The starting design is a 70-residue minibinder with three helices, set against an SDR family oxidoreductase. Every structure and binding outcome described here comes from a computer prediction, not an experiment.

Target: MKPRLLWIGYGDIAQRTAPLLVKQGWQVVGVCRQPERKTAPAGVELVAASANNETELKALFDEPVAAVVITLTPNDYSRDGYHQAYVVPCRHLQQVFNQLAAPPRVLYVSSTGVYGQTHGEWVDEESATEPTSDSGEMLLQAERVIQGSAATVSVLRCSGIYGPGRERLRQQIQAGTAVISPTWTNRIHSDDVAGFIAHLLAHPEHCEDVYLVTDSQPLLQQDAYARIAAQLGVTITELPRSDKVGARGSKRLSNQRLLATGYQLLHPELASTSER

Starting design: MEDYDLSKEEYEEVLRILREYAGGPINLEYNEKIYEMLKEMKYSYDDDDDDDEYKLLEKLMDSMEAKQER

A model of the two together, with the target as the first chain:
Amino acid sequence: MKPRLLWIGYGDIAQRTAPLLVKQGWQVVGVCRQPERKTAPAGVELVAASANNETELKALFDEPVAAVVITLTPNDYSRDGYHQAYVVPCRHLQQVFNQLAAPPRVLYVSSTGVYGQTHGEWVDEESATEPTSDSGEMLLQAERVIQGSAATVSVLRCSGIYGPGRERLRQQIQAGTAVISPTWTNRIHSDDVAGFIAHLLAHPEHCEDVYLVTDSQPLLQQDAYARIAAQLGVTITELPRSDKVGARGSKRLSNQRLLATGYQLLHPELASTSER
Amino acid sequence: MEDYDLSKEEYEEVLRILREYAGGPINLEYNEKIYEMLKEMKYSYDDDDDDDEYKLLEKLMDSMEAKQER
């Protein structure tokens, strides 16, 4: 009997991760509102449920569930929209998990947008979370809600996810419109988000309450853009510049807790050659 | 109030973001200078395709462009 895993908010990261989980022997069930608009990988069942509907969520646990992965996105980009997308589903899941005799292992995919440091400080999982955006505030609230449940929860705070299908910066550099500021930047390749999720599920002894999911090399924005420009075969000397730190502050994220799990990053730093 | 394809709440969120950027009051209505400010802000939102505020600003700019092209 394969252990059952629910992926709530079955989107791009779920699609990248599911083949790894199937290979590990999970019965993967992807939850989304409109499964007919998605292509299920082999070994994955897609089911319709709204994360905002507690009754529909509870029904997903009529069969035993060993693990839950949560990746939620808003469809209204306001404080209320973030509350509905991030916080409300976690409140519902908290209620469901608290009623289960055997609550699941839970991985909640959050963002480093919960951090507000602006001076290029090193930040780790013990550092202050003082978000400067409504989105960051609602994500932090959602983290606290799901962590307060009966389940064993790890919060995965991902830095800027890059890789195939995330093309905005590359397009801006190609067009000569990307702006260089004095900002430390942090990123994680989408293969490694998927890989780390699969790694934690295969190694349940690694159950810290928070993991920063980020590669091994924070970069000044100028250096990151220079690497991307090299991949594209273009020059960055004519890109516009700003004296102001970027909208998300400026900090260097430590991945030492991630590395301590034994996970080996496929992309430990942003490449300067044509790799995607 | 809802001249573009944004909810009332999304408009209020844009105003909050723009007021922080400008350091003062902003009126979103009938102002081509707002569009140019959005372009500058959009370019200053680093490389995070998944950033919720970036997506909000992009949604507004896309709606503004579509309205002008009609």
């Amino acid at each position: 009997m394969k252990p059952r895993l629910l992926w709530i908010g079955y989107g791009d990261i779920a699609q990248r991760t599911a083949p790894l989980l199937v290979k590990q022997g999970w019965q993967v069930v992807g939850v989304c509102r409109q499964p007919e608009r998605k292509t299920a990988p082999a070994g994955v069942e897609l089911v319709a449920a709204s994360a905002n509907n507690e009754t529909e969520l509870k029904a997903l646990f009529d069969e035993p569930v060993a693990a839950v992965v949560i990746t939620l996105t808003p469809n209204d980009y306001s404080r209320d929209g973030y509350h509905q997308a991030y916080v409300v589903p976690c409140r519902h899941l908290q209620q469901v998990f608290n009623q289960l005799a055997a609550p699941p292992r839970v991985l909640y995919v959050s963002s480093t947008g919960v951090y507000g440091q602006t001076h290029g400080e090193w930040v780790d999982e013990e550092s202050a979370t003082e978000p400067t955006s409504d989105s960051g505030e609602m994500l932090l609230q959602a983290e606290r809600v799901i962590q307060g449940s009966a389940a064993t929860v790890s919060v995965l705070r991902c830095s800027g996810i890059y890789g195939p299908g995330r093309e905005r910066l590359r397009q801006q550099i190609q067009a000569g419109t990307a702006v260089i500021s004095p900002t430390w930047t942090n990123r994680i390749h989408s293969d490694d988000v998927a890989g780390f999720i699969a790694h934690l599920l295969a190694h349940p002894e690694h159950c810290e309450d928070v993991y920063l999911v980020t590669d091994s090399q924070p970069l000044l924005q100028q250096d990151a853009y220079a690497r991307i420009a090299a991949q594209l075969g273009v020059t960055i000397t004519e890109l516009p510049r700003s004296d102001k730190v970027g909208a998300r502050g400026s900090k260097r994220l430590s991945n030492q807790r991630l590395l301590a799990t034994g996970y080996q990053l496929l992309h430990p730093e942003l490449a300067s050659t044509s790799e995607r | 109030m809802e001249d573009y394809d944004l909810s009332k709440e999304e408009y209020e969120e844009v105003l909050r973001i723009l007021r922080e950027y400008a350091g003062g009051p902003i009126n979103l209505e009938y102002n081509e200078k707002i569009y140019e400010m959005l372009k500058e802000m959009k370019y200053s939102y680093d490389d995070d395709d998944d950033d919720d505020e970036y997506k909000l600003l992009e949604k507004l700019m896309d709606s503004m462009e579509a309205k002008q092209e009609r």

The binder's first helix lies along the target's Asp76, Tyr77 and Asp134, and its second reaches Val179 and Ala247. An aspartate-rich loop follows, forming salt bridges with the target's Arg166, Arg168, Arg187 and Arg248, and the third helix rests against Tyr77. Throughout, residues numbered above 70 are the target's and the rest are the binder's. Each variant is compared with the template, the best design so far.

The first variant combines Y43S and M61F. Tyr43, in the second helix, packs against the target's Thr177 and Val179, while Met61 has no lasting contact. The modelled interface improves, and this becomes the template. Ser43 keeps only the Val179 contact, and Phe61 does not engage the target. A large ring seems unnecessary at 43, though the contacts do not explain the gain.

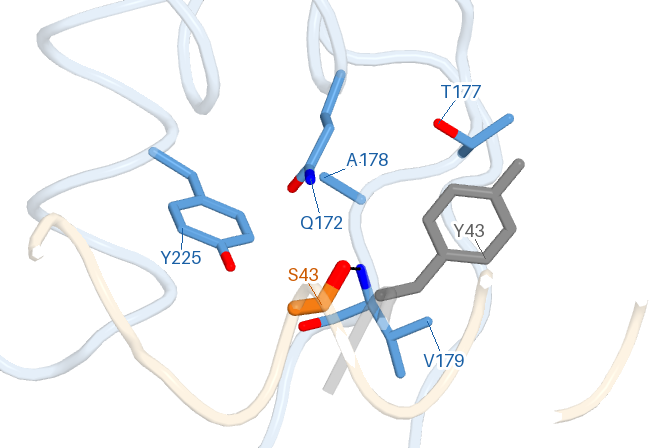
Y43S near the target's Thr177 and Val179, with the old side chain gray, the new one orange and target residues blue. Each close-up shows one of several predicted models, with close polar atoms joined by dashes; the text follows the consensus of the predictions, so the two can differ.

Next come E13N, D49P and D52P. Glu13 lies against Ser78 and the similarly charged Asp134. Asp49 pairs with Arg168 and hydrogen-bonds to the target's backbone, while Asp52 bonds to Tyr86 and Ser135. The combination is predicted to impair binding. Asn13 gains a bond to the Tyr77 backbone, but the prolines offer only packing, and Tyr54 loses Arg168. These losses may contribute, but no single mutation can be blamed.

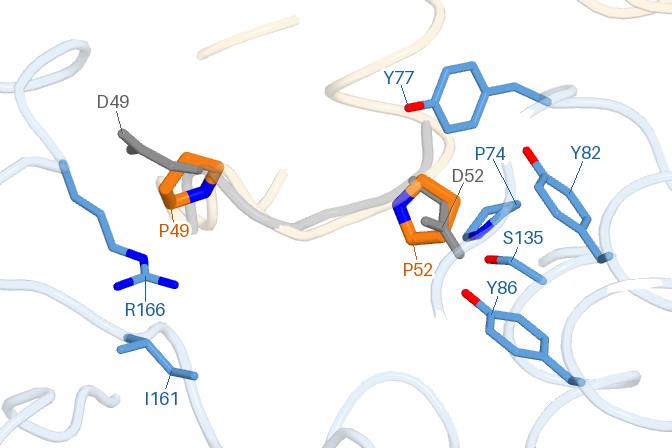
D52P and D49P, with target residues including Tyr82, Tyr86, Ser135 and Arg166.

E10Q, Y45R and K59R touch all three helices. Glu10 hydrogen-bonds to the Tyr77 backbone, Tyr45 packs against Ala247 and Arg248, and Lys59 grazes Asn75 and Tyr77. The modelled interface deteriorates sharply, and the binder can no longer be placed reliably. One possible cause is that Arg45 brings positive charge beside the target's Arg248.

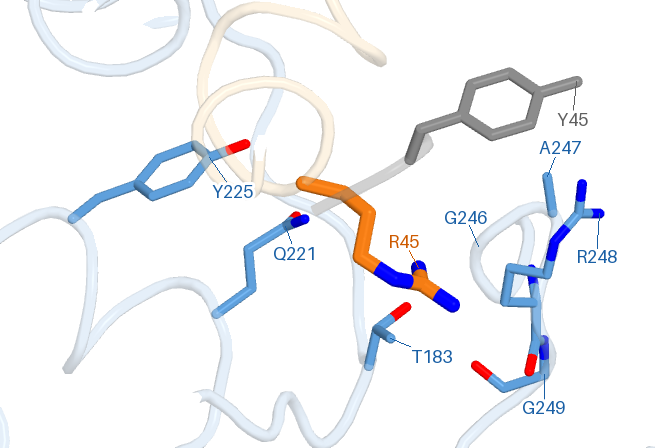
Y45R overlaid on the template complex, near the target's Ala247 and Arg248.

D51P and E53S replace two acids that both form salt bridges with Arg248. A large loss of binding is predicted, with no trustworthy arrangement of the two chains. Arg248 loses both of these partners, and proline may also distort the approach to the third helix.

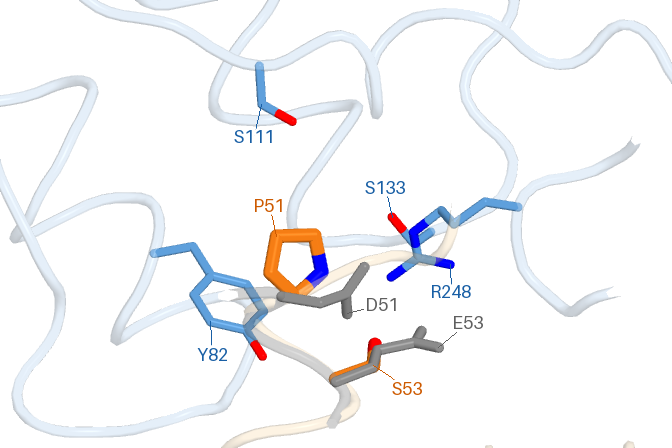
D51P and E53S overlaid on the template complex, with the target's Tyr82, Ser133 and Arg248.

In the second helix, S43K and Y45T alter the residues that meet Val179 and the Ala247–Arg248 pair, respectively. The modelled interface deteriorates badly, leaving the binder's position uncertain. Threonine cannot cover as much surface as tyrosine, and lysine may be unwelcome near so many arginines.

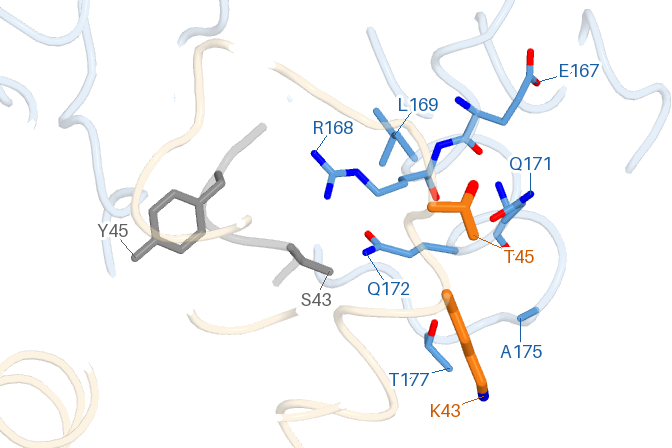
Y45T and S43K overlaid on the template complex, near the target's Arg168, Gln172 and Thr177.

D49Q and Y54Q change two partners of Arg168: Asp49 supplies a salt bridge and a backbone bond, and Tyr54 supplies packing. The pair is predicted to impair binding severely, and no dependable complex emerges. Glutamine has neither the charge nor the flat ring, so weakening both contacts together may be too much.

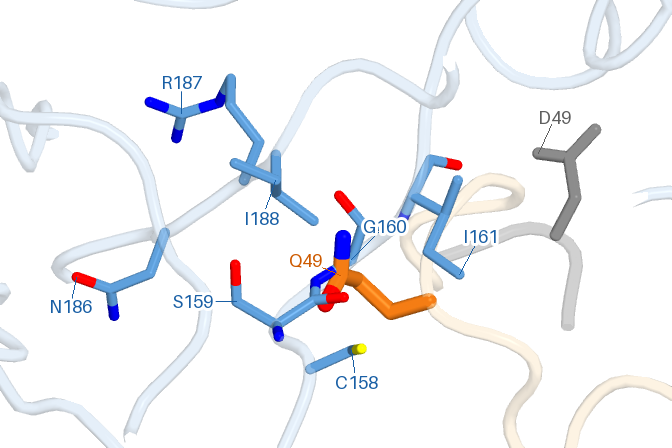
D49Q overlaid on the template complex, beside the target's Gly160, Ile161 and Arg187.

Another variant changes the same two Arg168 partners through D49P and Y54H, adding K59F at the light contact with Asn75 and Tyr77. Again the modelled interface deteriorates greatly, and its geometry is unresolved. Histidine's smaller ring may substitute poorly for tyrosine, although its effect is not isolated.

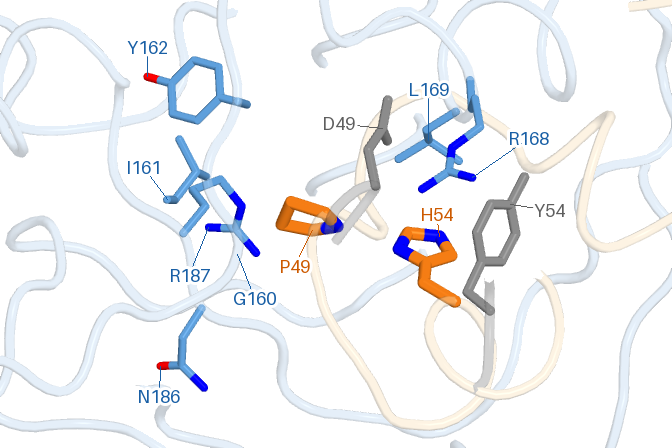
D49P and Y54H overlaid on the template complex, with the target's Ile161, Arg168 and Arg187.

E10D shortens the side chain that reaches the Tyr77 backbone, while D50G and D51A remove the acids paired with Arg166 and Arg248. Predicted binding falls steeply, with no convincing placement for the binder. Stripping two charges from the loop plausibly spoils its match to this basic surface.

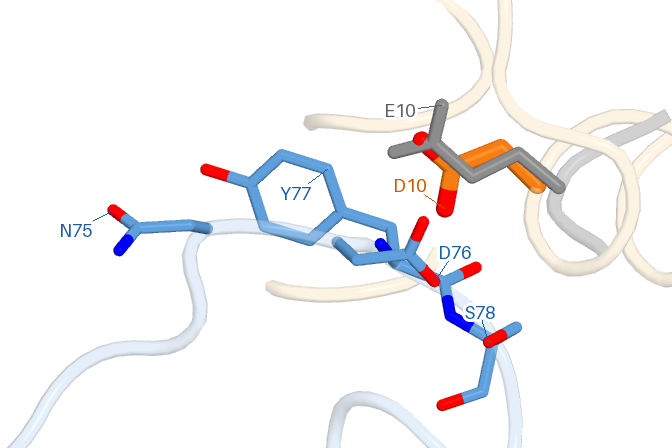
E10D overlaid on the template complex, next to the target's Asp76 and Tyr77.

D50S also removes the acid facing Arg166, this time alongside K55G, where the third helix leans on Tyr77. The modelled interface deteriorates heavily, and contacts cannot be assigned with confidence. Both variants lacking Asp50 fare poorly, suggesting that its salt bridge matters, but glycine could also loosen the helix.

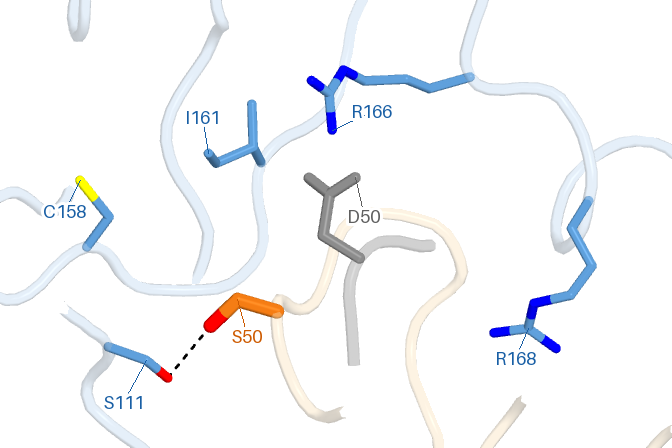
D50S with the target's Ile161, Arg166 and Arg168.

E9G, R16K and K39Q come next. Glu9 sits near the like-charged Asp76, Arg16 forms a salt bridge with Asp134, and Lys39 has no stable partner. Together they are predicted to improve binding, and all three enter the template. Gly9 brushes Ser78, Lys16 keeps the salt bridge despite nearby Arg79, and Gln39 skims Thr177 and Val179. Elsewhere, Tyr21 meets Lys244, Glu40 bonds to Ser242, and Ser44 trades a backbone bond with Ala247 for packing on Gly246. The added contacts may help, as might reduced repulsion at 9, but the credit cannot be divided.

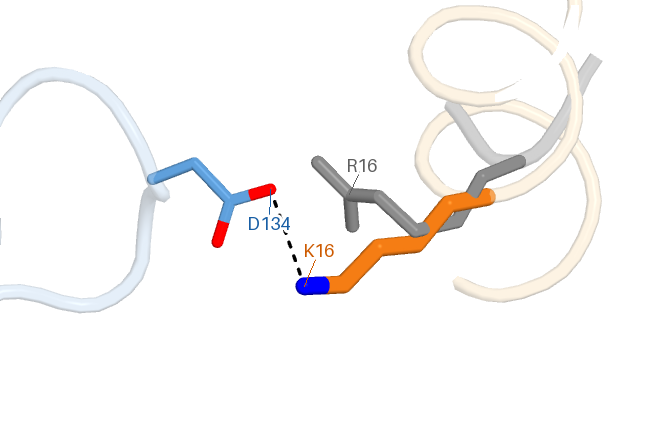
R16K beside the target's Asp134.

On this template, D49P and D52P are joined by E53D. The original residues bond to Arg168, to Tyr86 and Ser135, and to Arg248, respectively. The modelled interface holds about steady, so the template stays. Pro49 just reaches Ile161, Pro52 packs against Tyr82 and Ser135, and Asp53 loses the salt bridge. Those polar contacts appear dispensable here, so the earlier setback with both prolines may have depended on E13N or on the older template.

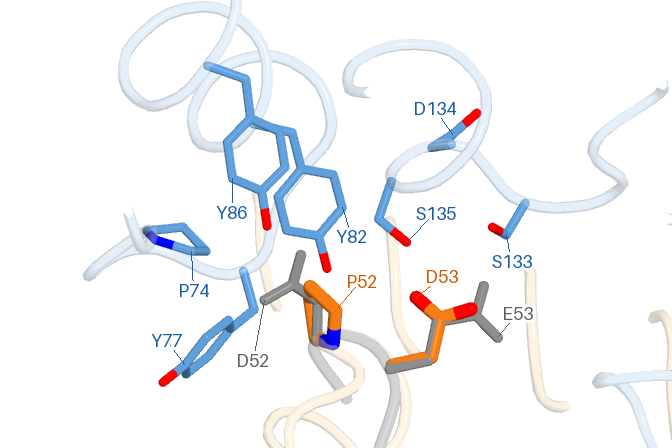
D52P and E53D among the target's Tyr82, Tyr86, Ser133 and Ser135.

D52P is then paired with K55M, replacing the aspartate bonded to Tyr86 and Ser135 and the lysine resting on Tyr77. Predicted binding is essentially unchanged, and neither is kept. Pro52 fits against Tyr77, Tyr82 and Ser135, and Met55 still meets Tyr77, although Asp46 loses its bond to Tyr225. Proline often suits the start of a helix, and position 55 seems not to need a charge.

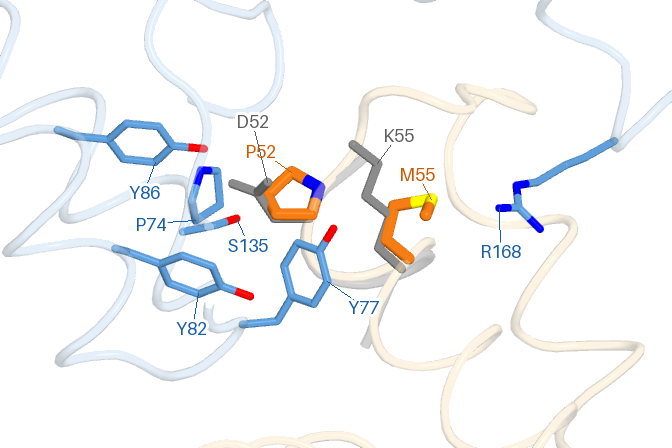
D52P and K55M, with target residues including Tyr77, Tyr82 and Ser135.

G9D and K55A alter the faint contact with Ser78 and the packing on Tyr77. The modelled interface neither improves nor deteriorates appreciably, and the template stands. Asp9 lies near the acidic Asp76 and Asp80, which argues against repulsion at 9 being decisive. Even Ala55 reaches Tyr77, so a long side chain looks optional.

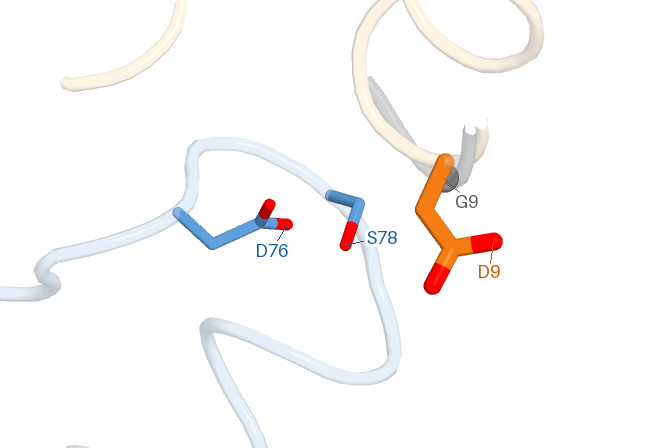
G9D near the target's Asp76 and Ser78.

E2I, G9E and D52F change a residue with no steady contact, the glycine beside Ser78, and the aspartate bonded to Tyr86 and Ser135. This variant is predicted to impair binding. Ile2 finds no partner, Glu9 again neighbours Asp76, and Phe52 packs against Thr73, Pro74, Tyr77 and Tyr82 without the hydrogen bonds. The contacts to Lys244, Ser242 and Gly246 also disappear. Since proline is tolerated at 52, phenylalanine's bulk is a likelier problem than the missing bonds.

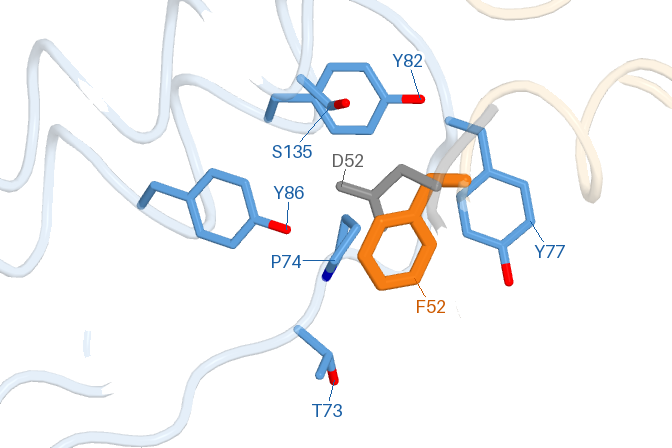
D52F among the target's Pro74, Tyr77, Tyr82 and Tyr86.

The best design overall carries E9G, R16K, K39Q, Y43S and M61F. Its interface is confidently modelled and improves on the start.

Final design: MEDYDLSKGEYEEVLKILREYAGGPINLEYNEKIYEMLQEMKSSYDDDDDDDEYKLLEKLFDSMEAKQER

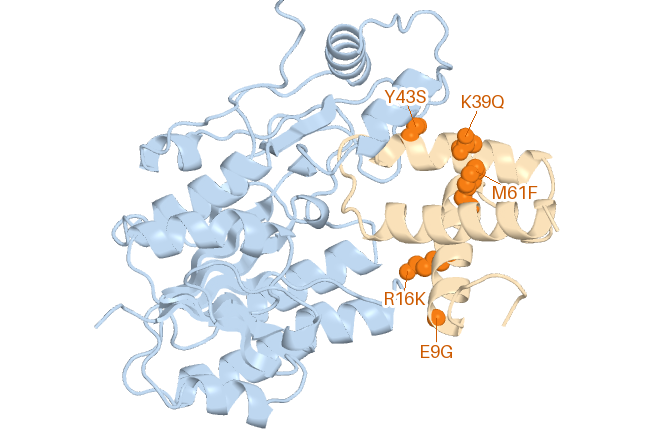
The final complex, with the target pale blue, the binder pale orange and side chains that differ from the start as orange spheres.

For this target, the predictions favor an acidic loop facing the arginine cluster, especially Asp50 against Arg166 and Asp51 against Arg248. They also favor keeping Tyr45 against Ala247 and Arg248, Tyr54 against Arg168, and Glu10 reaching the Tyr77 backbone, with a positive residue at 16 for Asp134. Serine suffices at 43, position 52 accepts aspartate or proline, and 55 accepts lysine, methionine or alanine.

Although all come from combined mutations, the predicted losses argue against stripping several acids from around the loop, putting positive charge at 43 or 45, changing both Asp49 and Tyr54, or placing a bulky ring at 52 or glycine at 55.